Q: The starting design is an 87-residue minibinder against pyrimidine/purine nucleoside phosphorylase from Acidovorax ebreus.

Target: MTTEKIDGVSVTTQANVYFDGKCVSHNLTYPDGTKKSVGVVLPATLTFGTGAPEIMECVGGSCEYQLDGTDAWVKVGAGEKFSVPGNSKFNIRVTEAFHYICHYG

Starting binder: LEEVLRLVDELERRAPPEYRADFERFRRRLRAAGRRGWRATVRPVPRERYLRLDIFVYDPDGQRKQIAEIRISPSGEVTAKEVLQLA

In silico complex, binder last:
């Protein structure tokens, strides 16, 4: 079961564009001030850093991720989530479009 | 910061030409950090088959942001990849 919609949020209309368009996201602001983002990673292998801890929720497609300091690539499919520590980074590899919600904090 | 910029230039000389765009991005981000008064550091991370260098910038609140991961092989060849903060 995946999240199909988010209602009642403000969407920042200018997108975040990473790695020449291989990842694109929009920031969401909830009425209580909570921040998230929704985005897509296209087929690629990319490295993202974190400030605050993040939870990546798959809402379409799939990916593999590898946390910094580990050798394992872990598969993530629809409805699944993975956590990344703050002040760190992770590798993500995607063979078909991976659609996500990013939760901060 | 200037010392990290000099290191980036030295490392690029050992990298294959395909990394030229990455090194241009590293310099651009370092110069932007310098204009903001941010610090930059290099953190060596020894690995079994290469030396990894992590390059960071630090905003005034002390929050660090990694911009590059560079690898130096035993033969001295350099590879690099950019790190972007997922917002």
């Amino acid at each position: 079961m995946t999240t199909e919609k988010i209602d009642g949020v403000s969407v920042t209309t200018q997108a975040n564009v990473y790695f020449d368009g291989k990842c694109v996201s929009h920031n969401l602001t909830y009425p209580d001030g909570t921040k998230k983002s929704v985005g897509v990673v296209l087929p690629a292998t990319l490295t993202f850093g974190t400030g605050a801890p993040e939870i990546m929720e798959c809402v379409g497609g799939s990916c593999e991720y590898q946390l910094d300091g580990t050798d394992a690539w872990v598969k993530v499919g629809a409805g699944e989530k993975f956590s990344v520590p703050g002040n760190s980074k992770f590798n993500i590899r995607v063979t078909e479009a991976f659609h996500y919600i990013c939760h901060y904090g | 910061l200037e010392e990290v910029l000099r290191l980036v230039d030295e490392l690029e000389r050992r990298a294959p030409p395909e990394y030229r765009a990455d090194f241009e991005r590293f310099r651009r981000r370092l110069r932007a950090a310098g204009r903001r008064g941010w610090r930059a550091t290099v953190r060596p991370v020894p690995r079994e088959r290469y030396l990894r260098l992590d390059i960071f910038v630090y905003d005034p609140d002390g929050q660090r942001k990694q911009i590059a991961e560079i690898r130096i092989s035993p033969s001295g060849e350099v590879t690099a990849k950019e790190v972007l903060q997922l917002a």

How does it sit?

A: All structures and outcomes here are computed, not measured. The binder's tail runs along a target strand, with Leu84 and Leu86 making backbone hydrogen bonds to the stretch from target Thr47 to Gly49. Leu84 rests against target Tyr18 and Phe19, and Leu86 against target Tyr18, Phe48 and Met56. The binder's sheet faces a charged patch formed by target Asp68 and Lys89.

Q: What happens when binder Glu69 changes to Gln and Gln85 to Leu?

A: The variant underperforms the start by a wide margin in silico. Glu69 forms a salt bridge with target Lys89, and Gln85 hydrogen-bonds to the backbone of target Thr50. Removing the charge and the amide may undo both, though the variant has no reliable pose to confirm it.

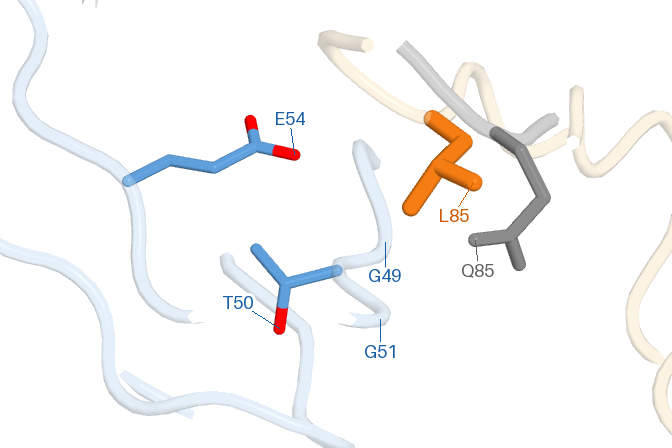
Gln85 to Leu, old side chain gray and new orange, with target Gly49, Thr50 and Glu54 in blue. In every panel, a dashed line is a polar contact in that particular model; the text follows the consensus of the predictions, so the two can differ.

Q: What about Gln66 to Leu with Leu84 to Glu?

A: It is predicted to bind more weakly than the start. Gln66 lies against target Lys89, and Leu84 against the target's aromatic rings, which may suit a carboxylate poorly. The new contacts are uncertain, and neither change is isolated.

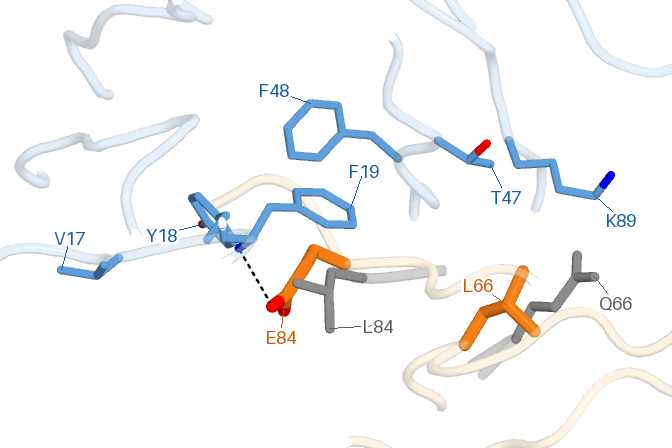
Leu84 to Glu and Gln66 to Leu, with target Tyr18, Phe19 and Lys89.

Q: And Val83 to Asn with Leu86 to Ile?

A: Predicted binding is far weaker. Val83 touches target Thr47 and Lys89, while Leu86 occupies a hydrophobic patch. Added polarity at one or altered branching at the other could spoil the fit, but the variant cannot be placed with confidence.

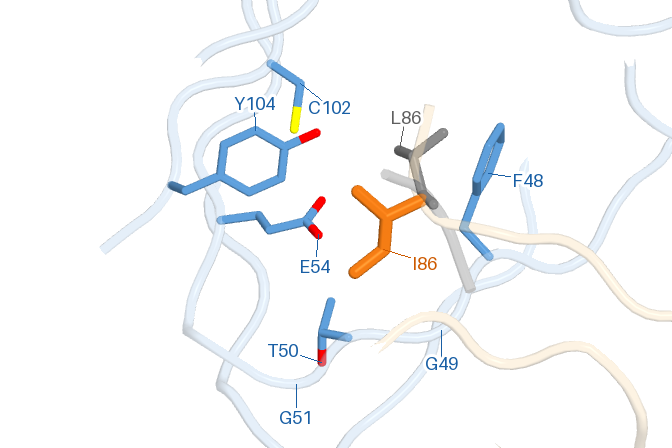
Leu86 to Ile, with target Phe48, Gly49 and Glu54.

Q: How does Arg64 to Leu with Leu86 to Gln fare?

A: It greatly underperforms the start in silico. Arg64 only grazes target Asn87, so a polar amide replacing leucine beside target Phe48 and Met56 seems the likelier cause. That is an inference without a dependable structure.

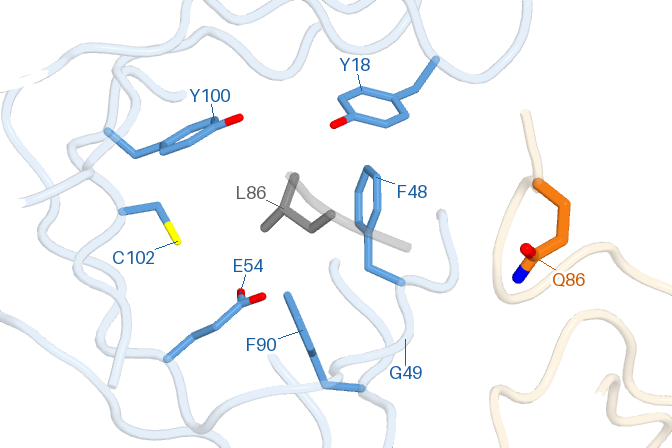
Leu86 to Gln, laid onto the earlier pose, with target Tyr18, Phe48 and Phe90.

Q: What does Ala87 to Tyr do?

A: It weakens predicted binding. Ala87 hydrogen-bonds through its backbone to target Tyr18 and Tyr104. A bulky, rigid ring might disturb that arrangement, although its position is unresolved.

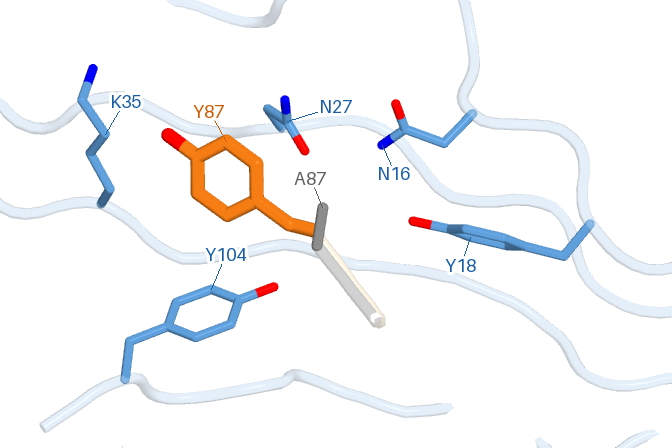
Ala87 to Tyr, with target Asn16, Tyr18 and Tyr104.

Q: And Gln66 to Ala with Ala87 to Gln?

A: This pair underperforms the start in silico. Alanine probably cannot reach target Lys89 as Gln66 does, while the terminal residue grows beside target Tyr18 and Tyr104. With no trustworthy pose, this variant alone cannot separate the effects.

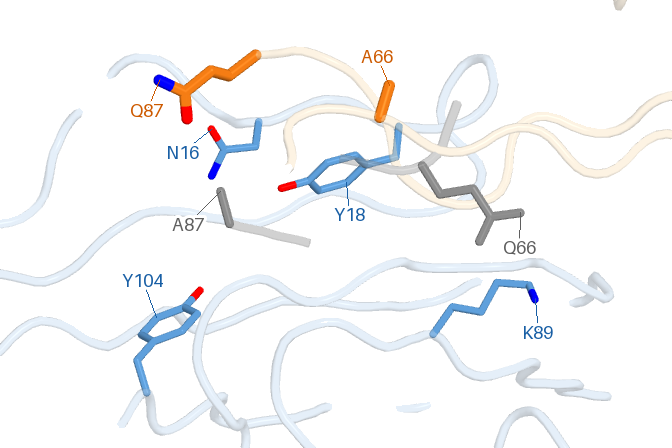
Ala87 to Gln and Gln66 to Ala, laid onto the earlier pose, with target Tyr18, Lys89 and Tyr104.

Q: What about Arg64 to Glu with Val83 to Ser?

A: It is predicted to bind much more weakly. The charge reverses near target Asn87, and serine offers less nonpolar surface than valine to target Thr47 and Lys89. Either could matter, as the modelled placement is uncertain.

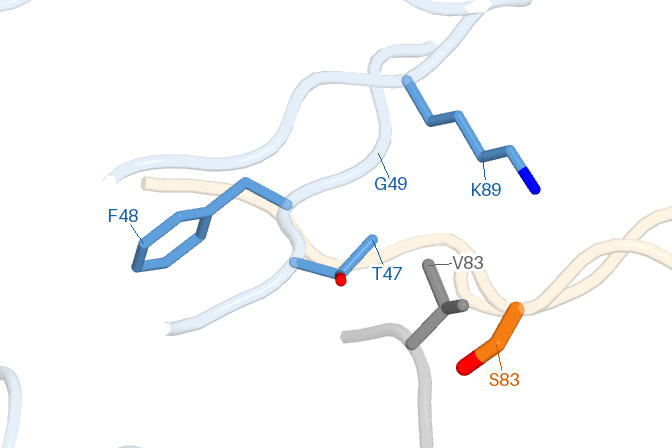
Val83 to Ser, with target Thr47, Phe48 and Lys89.

Q: What does Ala87 to Gln do alone?

A: It outperforms the start in silico and becomes the running best. Gln87 keeps the backbone bonds to target Tyr18 and Tyr104, adds one to target Ser37, and leans on target Asn16. A flexible polar side chain seems to fit where tyrosine's ring does not. This also implicates Gln66 to Ala in the earlier pair's decline.

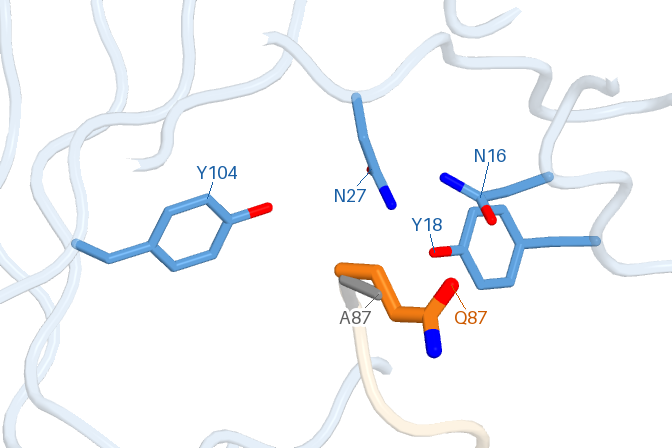
Ala87 to Gln, with target Asn16, Tyr18 and Tyr104.

Q: With Gln87 carried forward, what about Leu86 to Ile?

A: Predicted binding is weaker than for the running best. Isoleucine still meets target Phe48, Met56 and Phe90, and reaches Tyr100, but loses target Tyr18 and the backbone bond to Gly49. Branching nearer the backbone probably shifts the residue, so shape appears to matter alongside hydrophobicity.

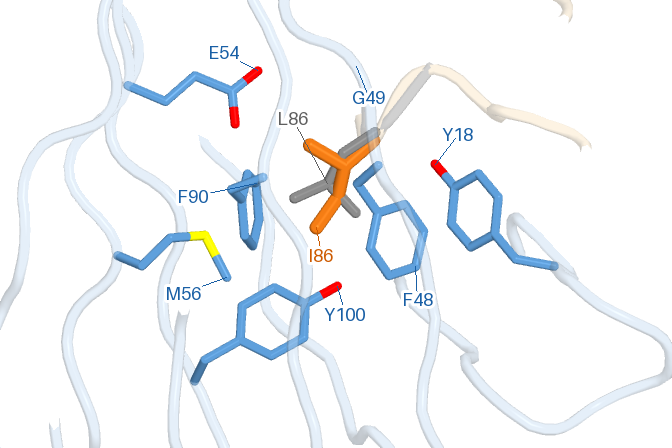
Leu86 to Ile, with target Tyr18, Phe48, Met56 and Tyr100.

Q: And Lys81 to Arg with Leu86 to Ala?

A: The variant underperforms heavily in silico. Lys81 hydrogen-bonds to target Thr47 and Asn91, which arginine's broader tip may not reproduce, and alanine removes most of Leu86's packing surface. No reliable pose shows which matters more.

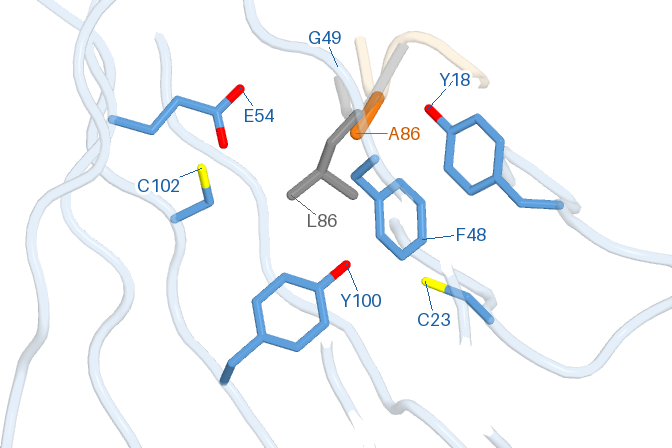
Leu86 to Ala, with target Tyr18, Phe48 and Tyr100.

Q: How about Val83 to Ala with Gln87 to Met?

A: Binding is predicted to be far weaker. Alanine trims the side chain touching target Thr47 and Lys89, and methionine removes the amide beside target Asn16. Both are plausible costs, but the new arrangement is unclear.

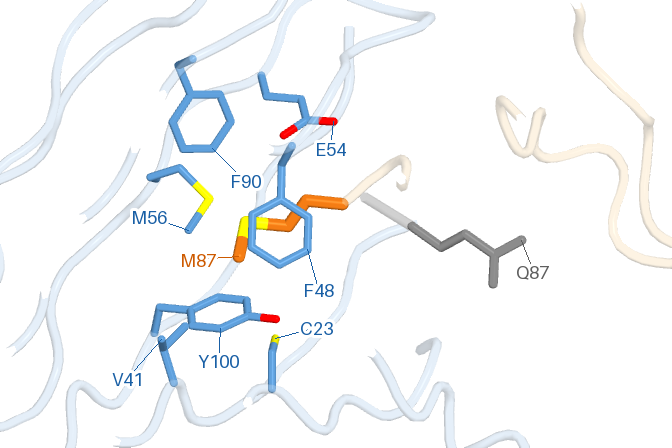
Gln87 to Met, with target Phe48, Met56 and Phe90.

Q: And Leu86 to Ala by itself?

A: It falls far below the running best in predicted binding, so this change needs no help from Lys81 to Arg to do harm. The pose is uncertain, but a methyl group presumably cannot fill the space among target Tyr18, Phe48, Met56 and Phe90.

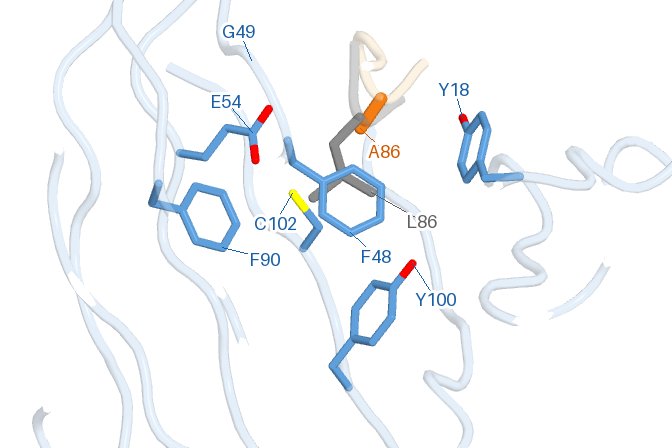
Leu86 to Ala, with target Tyr18, Phe48 and Phe90.

Q: What about Arg52 to Val with Leu84 to Met?

A: It is predicted to bind much more tightly, and both changes enter the running best. Arg52 pairs with target Asp68 but sits near the like-charged target Lys89, whereas Val52 makes no lasting contact. That lysine now bridges to binder Asp54 and leaves binder Val83. Met84 keeps leucine's contacts. Relief of repulsion may explain the gain, though neither change is isolated.

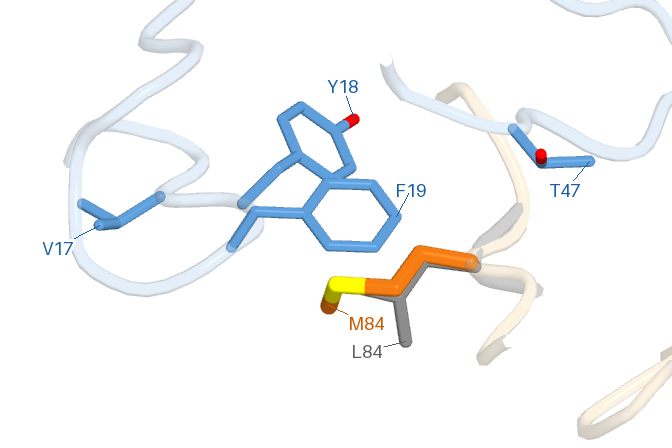
Leu84 to Met, with target Tyr18, Phe19 and Thr47.

Q: From there, what do Val52 to Glu and Met84 to Gln do?

A: Together they outperform the running best in silico, and both are carried forward. Glu52 gains a salt bridge with target Lys89, despite lying near target Asp68, and binder Arg47 now sits close to that lysine. Gln84 retains the aromatic packing and backbone pairing, adding a hydrogen bond to target Phe19's backbone. Its amide can donate such a bond, unlike the earlier glutamate, but either change could supply the benefit.

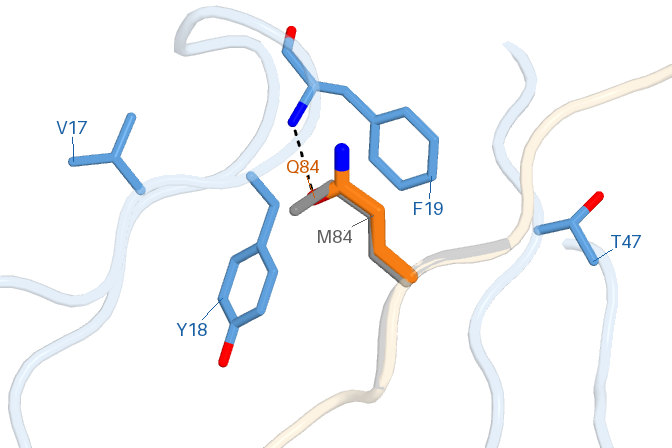
Met84 to Gln, with target Tyr18, Phe19 and Thr47.

Q: What about Gln85 to His?

A: Predicted binding is essentially unchanged, so Gln85 stays. Histidine keeps the contact with target Gly49 and adds Thr50, while binder Leu86 loses its backbone bond to target Gly49 and its contact with Phe90. The gain and losses may cancel.

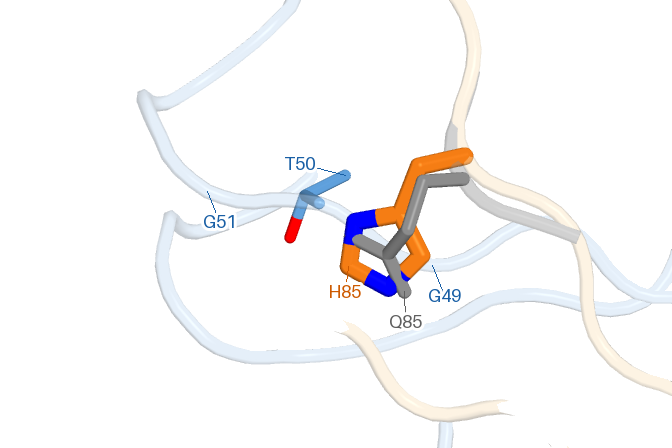
Gln85 to His, with target Gly49, Thr50 and Gly51.

Q: And Arg47 to Glu with Gln85 to Val?

A: In silico, it underperforms severely. Glu47 loses arginine's salt bridge with target Asp68. Binder Arg64 also loses its hydrogen bond to target Asn87, and Val83 its contact with target Phe48. Val85 touches the same residues as the tolerated histidine, which points toward the charge reversal, though valine's branching could contribute.

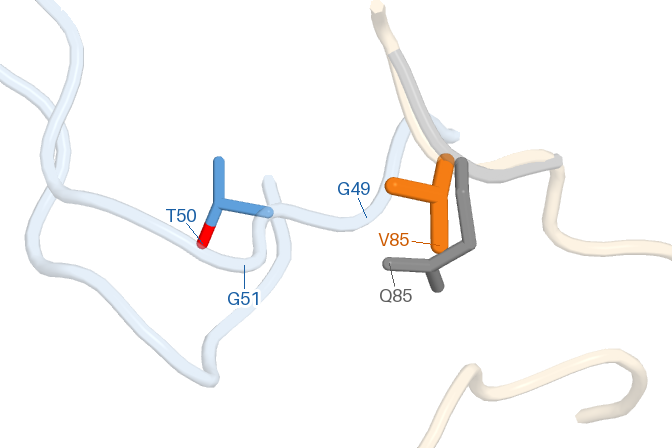
Gln85 to Val, with target Gly49, Thr50 and Gly51.

Q: How does Arg64 to Glu with Glu82 to Asp compare?

A: It is predicted to bind far more weakly. Arg64's hydrogen bond to the backbone of target Asn87 gives way to a glancing contact, while Asp82 still touches target Phe19. Binder Gln66 and Glu69 stop packing against target Lys89, suggesting that their strand shifts, but neither change can be blamed alone.

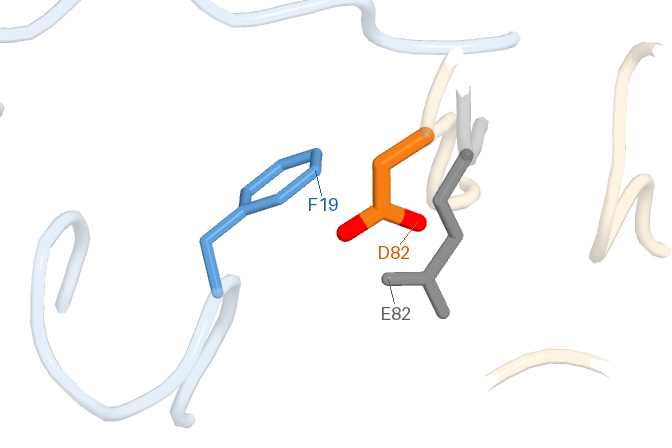
Glu82 to Asp, with target Phe19.

Q: Which design ranks highest overall?

A: The one carrying Arg52 to Glu, Leu84 to Gln and Ala87 to Gln. It far outperforms the start in silico, with a confidently modelled interface.

Its sequence: LEEVLRLVDELERRAPPEYRADFERFRRRLRAAGRRGWRATVRPVPRERYLELDIFVYDPDGQRKQIAEIRISPSGEVTAKEVQQLQ

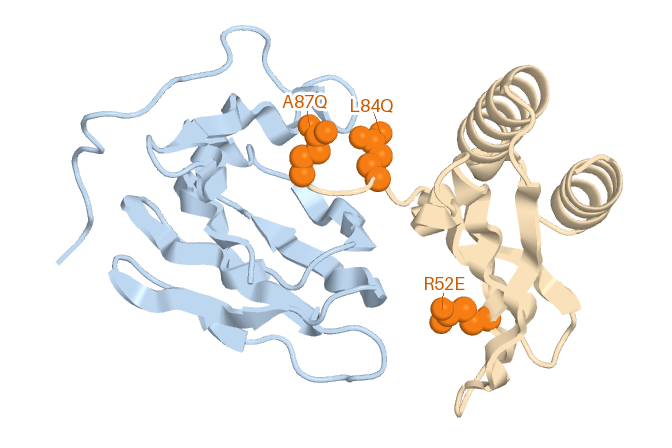
The whole complex, target pale blue and binder pale orange, with side chains that differ from the start as orange spheres.

Q: What does this target want from a binder?

A: The predictions favor a tail that pairs its backbone with target Thr47 and Gly49 and sets Leu86 into the hydrophobic patch around target Phe48. Glutamine suits binder positions 84 and 87, where packing and hydrogen bonding combine, and position 85 accepts glutamine or histidine. Lys81 and Val83 cover target Thr47, though neither is changed alone.

On the binder's sheet, they favor acidic residues at 52, 54 and 69, with Gln66, around target Lys89, plus Arg47 facing target Asp68 and Arg64 reaching target Asn87. They disfavor shrinking or rebranching Leu86, shortening Gln66, and tyrosine at 87. On the less certain evidence of paired changes, they also disfavor a polar residue at 86, a small or polar one at 83, arginine at 52, and glutamate at 47, 64 or 84.